The starting design, a 68-residue minibinder, sat against the transcriptional regulator CtsR from Eubacteriales, pairing a short strand with one of the target's strands and laying its second helix across a neighbouring, largely helical surface.

Target sequence: MGNLADRIEEYLKRILEQTSEGYIILQRSELAGEFSCVPSQINYVLDTRFTIERGYLVESRRGGGGYLRIIRLGLGLEGEYQQVMRQLIGEQLSRDRSYGLVERLVDEDLVTAREAALIKSVLSKDALGGEFRDWDVLRARLMKTILTTLSRDDLL

Starting design: MSDDDDDDDDEWEVYGVDTESPEVGFFAIFYAVQLLRSGEPRSIRVARRIARAFKDNPIFMDALRRFR

The predicted pose of the binder on its target:
């Protein structure tokens, strides 16, 4: 049992997985009709569930008509994921960015939800009680270590 | 014509994306770099669409230059 937004999200993700093109085109009013809801409910799902942070790019067709294109950004990228993350982290990593990266690891099935909760707990605390700059630097180092550990084939 | 695939960008524009946000720019570059490194033509086209949308985002553009 899920709420309406969850049902719409699951439906869209399912048809995205079935296409070989990595995107779908839909009309907002047609989708709202399919779920017996108003277009603002479709907008809510797009705004909260289909974001760049979650690996999606949504586009609107110019000239109206209510046409949308949803592009899955992560298709075919699984082998490069940790390497690119390490390169982008740099020397400092904010709490919000670290949480976003951990969520991407969950979405890509690289960590379990339990592992994500543990990692976020470690990244959210300053065990040494240091300055703000120390936290962002430590957080960057910890996240890079986690990513390196996740890419080792001999860990288990 | 196959060369006209790039004209598709004029028909579509990003929806619901704060292209000036530093946090959104960070995740946009994350995906754009992965798509470019894949080498797949479709992925490269998607990366170009992201880059067009974020052309005025300093976090995105600075990082993109560093990843050359």
């Amino acid at each position: 049992m899920g709420n309406l937004a969850d049902r719409i999200e699951e439906y869209l993700k399912r048809i995205l997985e079935q296409t070989s093109e990595g995107y779908i085109i839909l009309q907002r009013s047609e989708l709202a009709g399919e779920f017996s809801c108003v277009p603002s409910q479709i907008n809510y799902v797009l705004d909260t569930r289909f974001t760049i942070e979650r690996g999606y790019l949504v586009e609107s067709r110019r000239g109206g008509g209510g046409y949308l294109r949803i592009i899955r950004l992560g298709l075919g990228l699984e082998g490069e994921y940790q390497q690119v993350m390490r390169q982008l982290i740099g020397e400092q990593l904010s709490r919000d960015r670290s949480y976003g990266l951990v969520e991407r690891l969950v979405d890509e099935d690289l960590v379990t939800a339990r592992e994500a909760a543990l990692i976020k707990s470690v990244l959210s605390k300053d065990a040494l009680g240091g300055e703000f700059r120390d936290w962002d630097v430590l957080r960057a180092r910890l996240m890079k270590t986690i990513l390196t550990t996740l890419s080792r084939d001999d860990l288990l | 014509m196959s060369d006209d695939d790039d004209d598709d960008d004029d028909e579509w524009e990003v929806y619901g994306v704060d292209t000036e946000s530093p946090e959104v720019g960070f995740f946009a570059i994350f995906y754009a770099v992965q798509l470019l490194r894949s080498g797949e033509p479709r992925s490269i086209r998607v990366a170009r669409r992201i880059a067009r949308a974020f052309k005025d985002n300093p976090i995105f553009m600075d990082a993109l230059r560093r990843f050359r």

On the strand side, binder Glu13 and Tyr15 made backbone hydrogen bonds to the target's Ser60 and Val58. The helix set Phe26, Phe27, Phe30 and Tyr31 against a patch that included the target's Ile52, Val84, Leu88 and Leu101. All structures and effects on binding described here were computed, and none was measured. Each design was compared with the current lead, initially this starting sequence.

After serine in place of Trp12, asparagine in place of Phe27 and tyrosine in place of Val33, the binder showed a large predicted loss in affinity. Trp12 had covered the target's strands, including Ile25, Arg61 and Arg69, whereas serine reached only Glu59. Asn27 hydrogen-bonded to the target's Arg104 but left Gly100 and Leu101. Shrinking two aromatics probably outweighed the new packing of Tyr33.

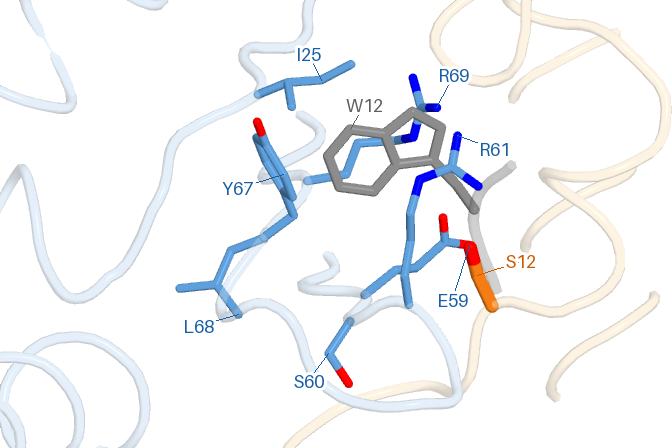
Serine in place of Trp12 near the target's Ile25, Glu59, Arg61 and Arg69, with the old side chain gray, the new one orange and target residues blue. The close-ups each come from a single predicted structure, whose polar contacts are dashed; the description keeps to bonds found in a majority of the models.

With leucine in place of Phe67, the binder appeared in the model to bind just as tightly. Both side chains rested on the target's Gln87 and Leu88, suggesting that this spot on the fourth helix needed no ring. Phe67 stayed.

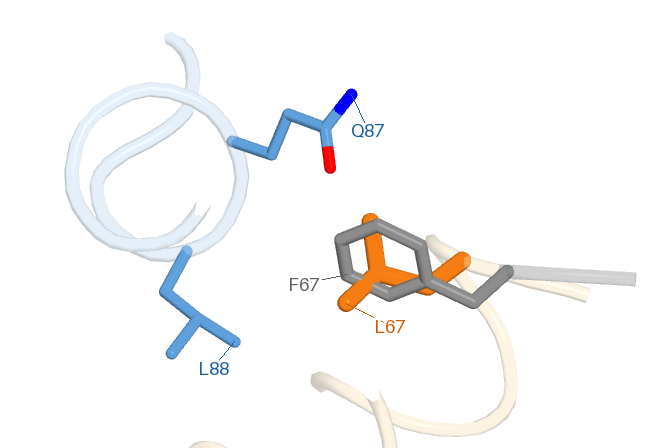
Leucine in place of Phe67, beside the target's Gln87 and Leu88.

A design with serine in place of Glu13, methionine in place of Val33 and tryptophan in place of Gln34 was predicted to bind less strongly than the current lead. Ser13 kept the strand pairing but gave up the salt bridge to the target's Arg62, a plausible cost. Met33 only grazed the target, and Trp34 added the target's Gly74 to the existing contacts with Leu77 and Tyr81.

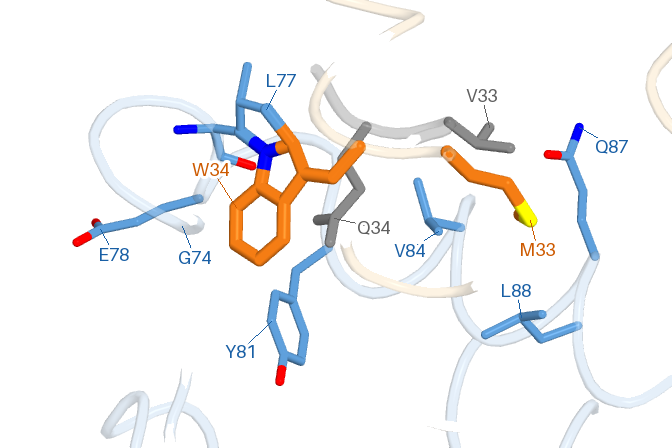
Tryptophan in place of Gln34 and methionine in place of Val33, near the target's Leu77, Tyr81 and Val84.

For predicted binding, alanine in place of Tyr15, leucine in place of Phe27 and alanine in place of Val46 were together highly detrimental. Ala15 still paired with the target's Val58 but lost the hydrogen bond to Asn43 and most of the ring's packing. Leu27 shifted from the target's Gly100 and Leu101 toward Ile52 and Arg104, and Ala46 fell short of Ile71. Any of these losses could have contributed.

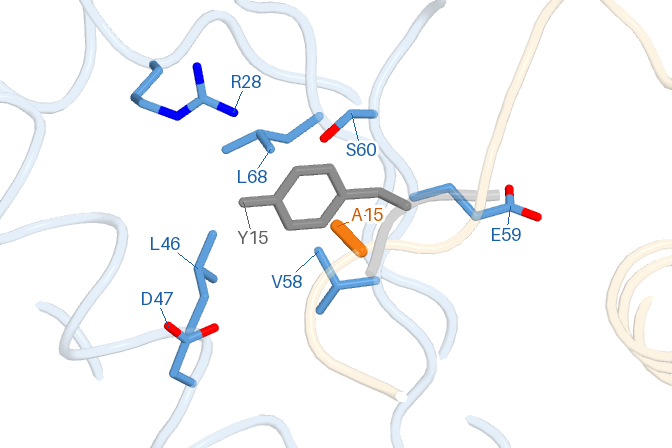
Alanine in place of Tyr15, near the target's Leu46, Val58, Glu59 and Ser60.

The computed verdict on tyrosine in place of Phe26 was neutral, and the starting design remained the lead. The ring held the target's Arg97 and Leu101 but left Leu88, and its hydroxyl found no hydrogen bond.

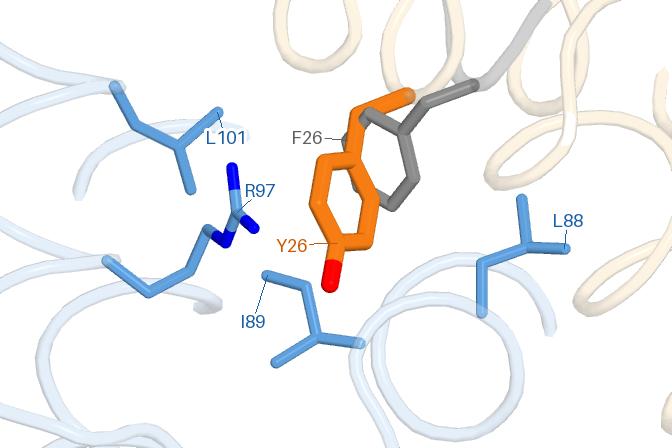
Tyrosine in place of Phe26, among the target's Leu88, Arg97 and Leu101.

After glutamate in place of Trp12, arginine in place of Glu13 and leucine in place of Tyr15, predicted affinity fell sharply. The model could not place this binder reliably, so its contacts were unknown. Two rings had been stripped from the strand region, and a positive charge put where Glu13 had paired with the target's Arg62, which may have undone the docking.

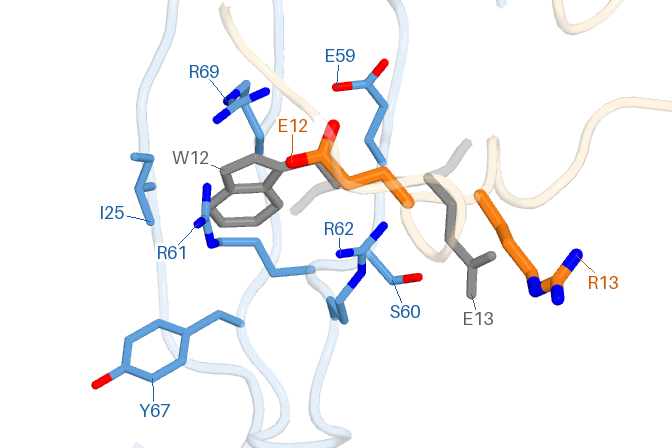
Glutamate in place of Trp12 and arginine in place of Glu13, with the target's Glu59, Arg61, Arg62 and Arg69.

With asparagine in place of Phe30, the modelled binder held the target less tightly. Asparagine still met the target's Tyr81, Met85 and Leu88, though no longer Val84. A small polar amide was probably a poor match for such hydrophobic neighbours.

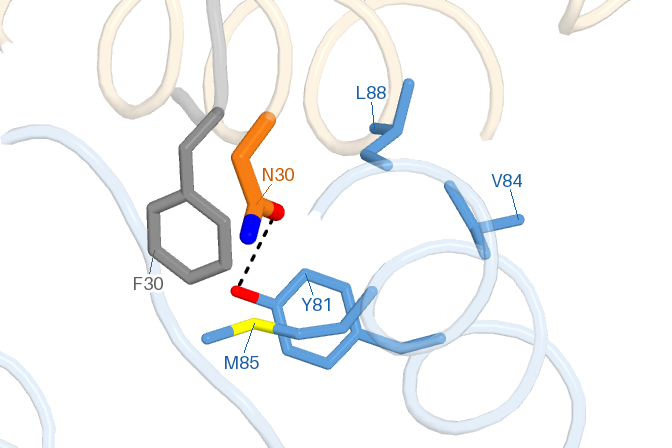
Asparagine in place of Phe30, facing the target's Tyr81, Val84, Met85 and Leu88.

The design with tryptophan in place of Phe27 was predicted to bind more strongly and became the current lead. The indole kept the target's Glu53, Gly100 and Leu101 while extending to Ile52 and Arg104, and binder Tyr31 gained a hydrogen bond to the target's Glu53 backbone. The larger ring seemed to span a site that phenylalanine and leucine had each covered only in part.

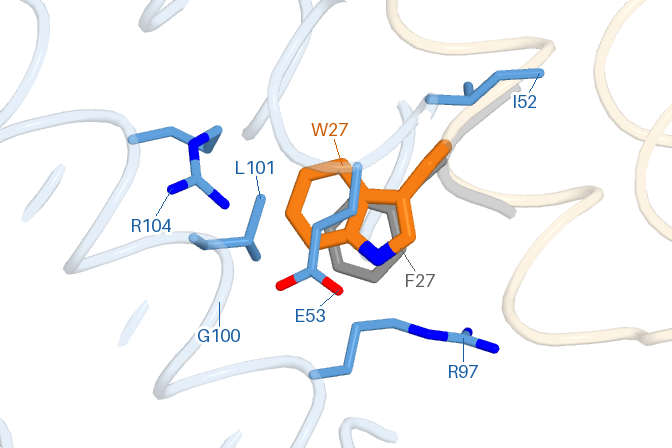
Tryptophan in place of Phe27, among the target's Ile52, Glu53, Leu101 and Arg104.

For computed binding, tryptophan in place of Phe26 was neutral, and it was set aside. It traded the target's Leu88 for Leu93 while keeping Arg97 and Leu101, so the extra bulk apparently moved the packing without improving it.

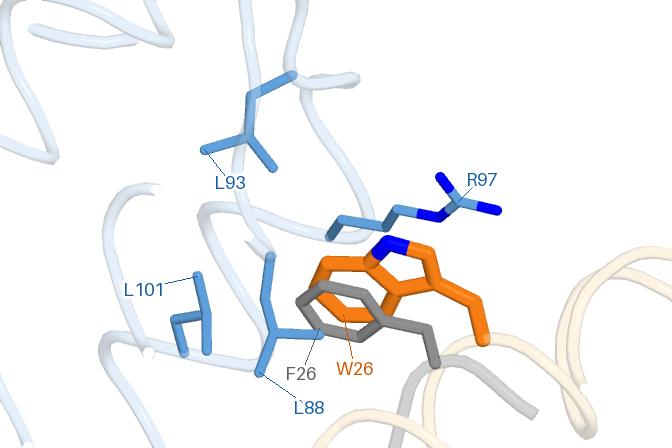
Tryptophan in place of Phe26, near the target's Leu88, Leu93, Arg97 and Leu101.

Aspartate in place of Glu11, arginine in place of Glu23 and serine in place of Ala63 were together predicted to destabilize binding. The shorter Asp11 lost its salt bridge to the target's Arg61. Arg23 exchanged the target's Arg97 for Asp107 as a partner, but also lay close to the like charge of Arg104. Ser63 made only glancing contact, so the altered charge pairs were the likelier cause.

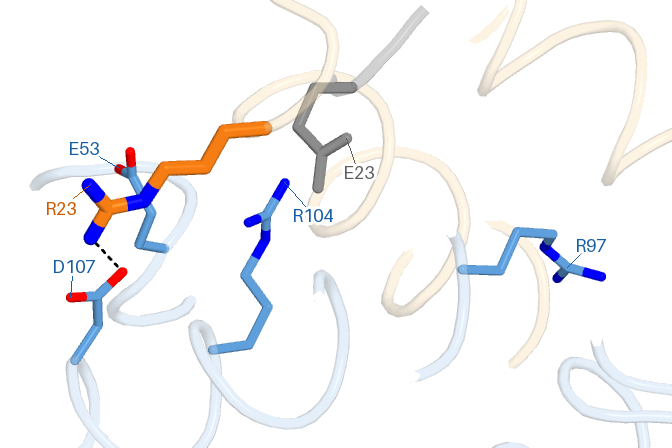
Arginine in place of Glu23, near the target's Arg97, Arg104 and Asp107.

After aspartate in place of Glu23, tryptophan in place of Phe26 and leucine in place of Val33, the binder showed a predicted gain in affinity, and all three mutations were carried forward. Asp23 preserved the salt bridge to the target's Arg97. Trp26 now both packed against the target's Leu88 and hydrogen-bonded to its backbone, while Leu33 reached Val84 and Leu88, which valine had not done steadily. Since Trp26 alone had been neutral, the gain presumably needed at least one of its companions.

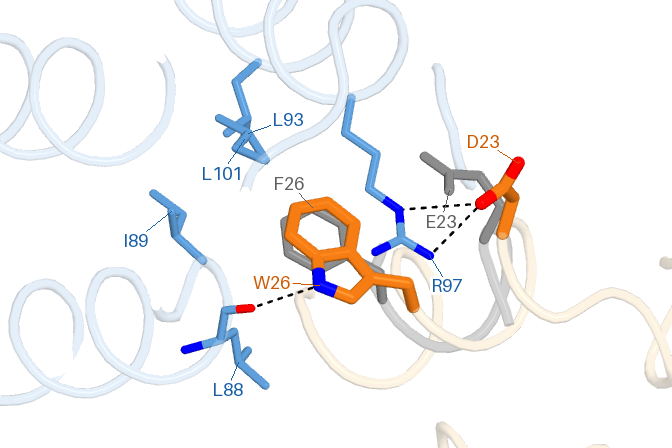
Tryptophan in place of Phe26 and aspartate in place of Glu23, with the target's Leu88, Arg97 and Leu101.

With phenylalanine in place of Trp26, lysine in place of Trp27 and valine in place of Leu33, the modelled binder bound far less tightly. The two reversions withdrew from the target's Leu88, and binder Asp23 lost its salt bridge. Lys27 touched only the target's Glu53, abandoning Gly100, Leu101 and Arg104. A flexible, charged chain probably could not replace the broad indole.

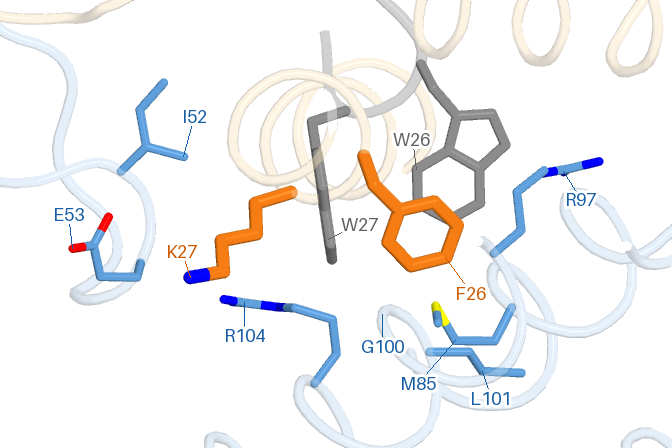
Lysine in place of Trp27 and phenylalanine in place of Trp26, near the target's Glu53, Gly100, Leu101 and Arg104.

A design with arginine in place of Trp12, leucine in place of Phe30 and isoleucine in place of Arg37 was predicted to bind as strongly as the current lead, which was retained. Arg12 touched only the target's like-charged Arg69, and Leu30 kept Leu75, Met85 and Leu88 but lost Leu101. Ile37 swapped a salt bridge with the target's Glu80 for wider packing. The contacts did not readily explain the parity, but Trp12 was evidently dispensable in this setting.

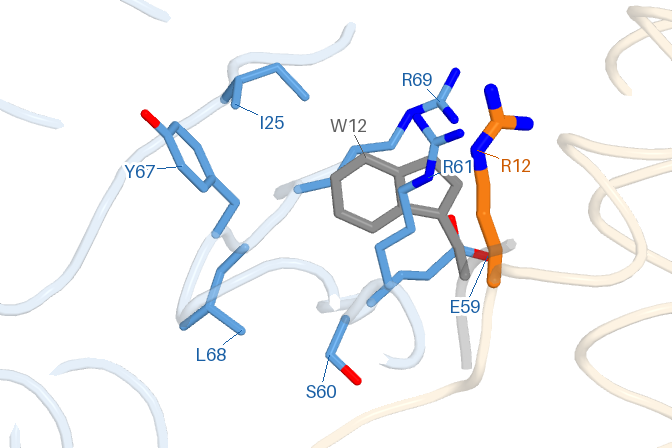
Arginine in place of Trp12, near the target's Glu59, Arg61 and Arg69.

For predicted binding, alanine in place of Leu33 was detrimental. Its methyl group hardly reached the target's Val84 and Leu88. This isolated mutation supported the idea that leucine's hydrophobic reach had contributed to the earlier gain.

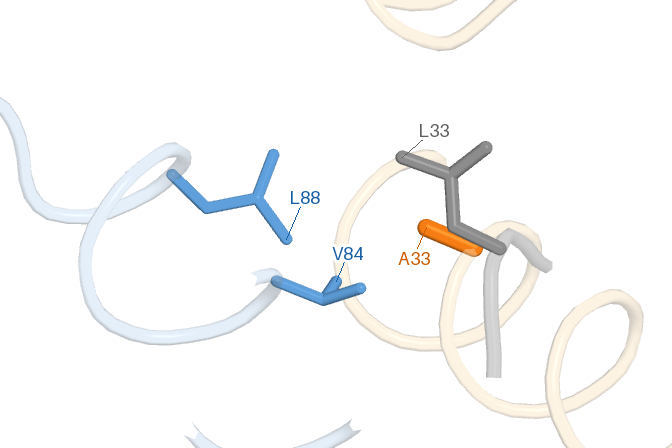
Alanine in place of Leu33, opposite the target's Val84 and Leu88.

Tyrosine in place of Glu13, arginine in place of Phe54 and tyrosine in place of Phe67 were computed to be strongly destabilizing for binding. Tyr13 still lay against the target's Arg62 but could form no salt bridge. Arg54, like the phenylalanine, merely brushed the target's Ile52, and binder Tyr67 added a hydrogen bond to the target's Gln87 backbone. The lost charge pair may have mattered, though these contacts did not account for so large a drop.

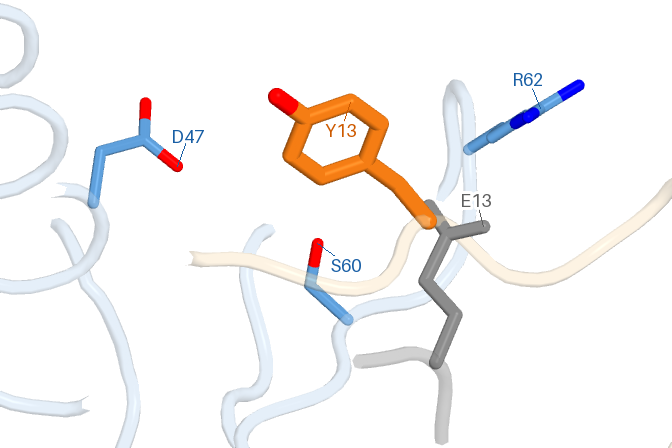
Tyrosine in place of Glu13, with the old binder laid onto the new pose, near the target's Asp47, Ser60 and Arg62.

After isoleucine in place of Val14, leucine in place of Phe30 and lysine in place of Arg37, predicted affinity was level with the current lead, and none was adopted. Ile14 stayed on the target's Leu57, Lys37 kept the salt bridge to Glu80, and Leu30 again held Leu75, Met85 and Leu88. Each substitution largely preserved the original chemistry, which probably explained the tolerance.

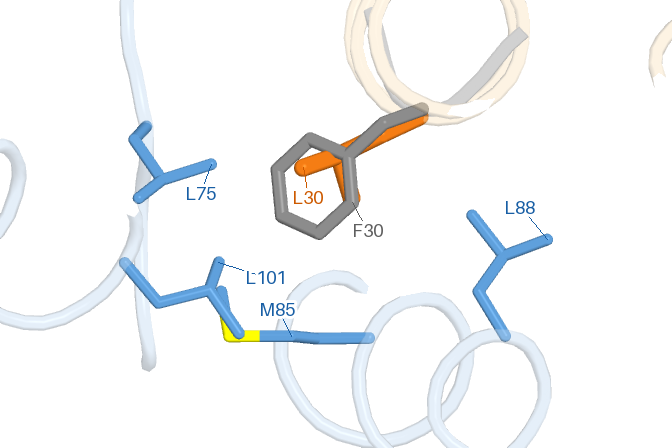
Leucine in place of Phe30, among the target's Leu75, Met85, Leu88 and Leu101.

With tyrosine in place of Trp12, leucine in place of Val17 and tyrosine in place of Phe30, the binder appeared in the model to bind more tightly, and this became the current lead. Tyr12 covered less than tryptophan but held the target's Glu59, Ser60, Arg61 and Arg69. Leu17 settled onto the target's Ile52, which valine had only skimmed, and Tyr30 exchanged Leu75 for Val84 and Arg104. The new packing may have outweighed the salt bridges lost by binder Glu11 and Arg37, though no mutation could be credited alone.

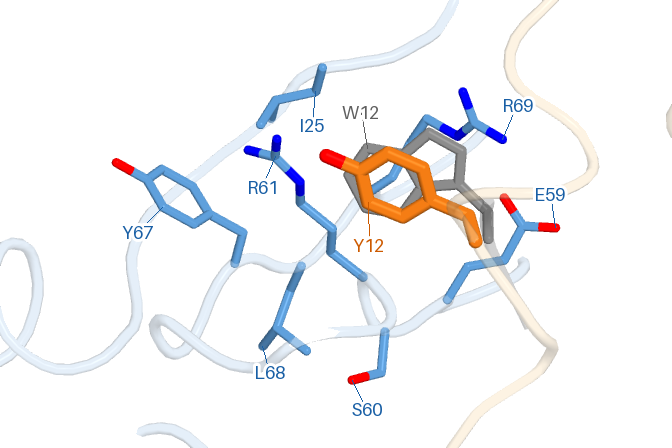
Tyrosine in place of Trp12, near the target's Glu59, Ser60, Arg61 and Arg69.

A design with tryptophan in place of Glu11, histidine in place of Tyr15 and tryptophan in place of Tyr31 was predicted to bind less strongly. Positions 11 and 15 kept their contacts. Trp31 touched more of the target, but traded hydrogen bonds to the Glu53 and Gly55 backbone for one to Ile52. Tyrosine's bonding may have suited this site better than added bulk.

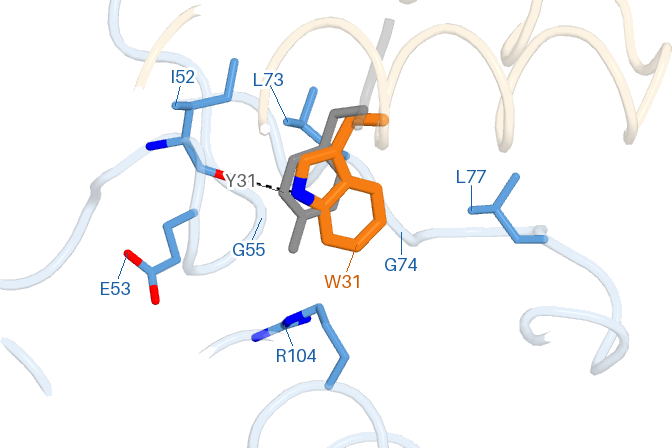
Tryptophan in place of Tyr31, near the target's Ile52, Glu53, Gly55 and Leu73.

For computed binding, glutamate in place of Asp10 was detrimental. Both residues made the same backbone hydrogen bond with the target's Arg62, so the contacts left the loss unexplained.

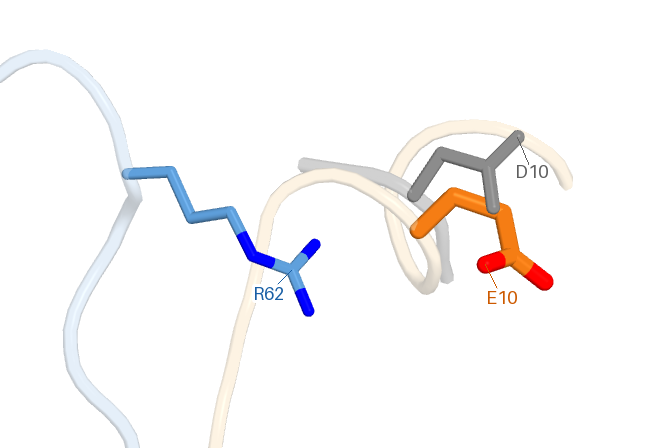
Glutamate in place of Asp10, beside the target's Arg62.

The best design overall carried Tyr12, Leu17, Asp23, Trp26, Trp27, Tyr30 and Leu33. It was predicted to bind far better than the starting design, with a confidently modelled interface.

Final design: MSDDDDDDDDEYEVYGLDTESPDVGWWAIYYALQLLRSGEPRSIRVARRIARAFKDNPIFMDALRRFR

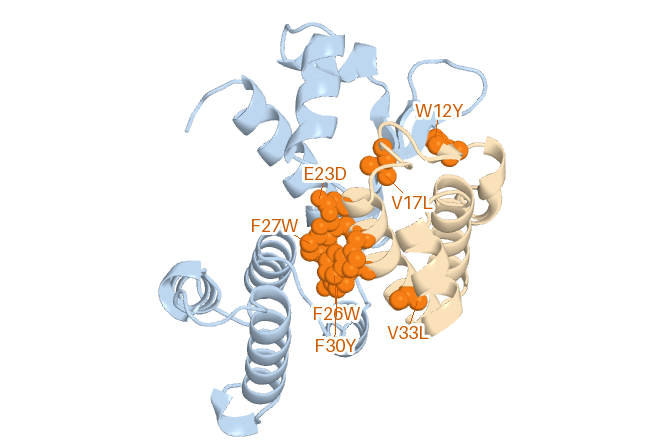
The whole final complex, with the target pale blue, the binder pale orange and side chains that differ from the start as orange spheres.

The predictions favored a binder that paired with the target's strand from Val58 to Arg62 and filled the adjacent helical patch with large hydrophobic side chains. The clearest preferences came from single mutations: tryptophan at binder position 27, spanning the target's Ile52, Leu101 and Arg104; a ring or leucine rather than asparagine at 30, against Met85 and Leu88; and leucine rather than alanine at 33, against Val84. Position 26 accepted any of the three aromatics tried, and Asp10 was better left unchanged.

Combined mutations gave weaker support for tyrosines at binder positions 12, 15 and 31, leucine at 17, and acids at 13 and 23 facing the target's Arg62 and Arg97. Every design that removed either acid, replaced Tyr15, or put a smaller or charged residue at 27 was predicted to bind worse, making those the mutations to avoid.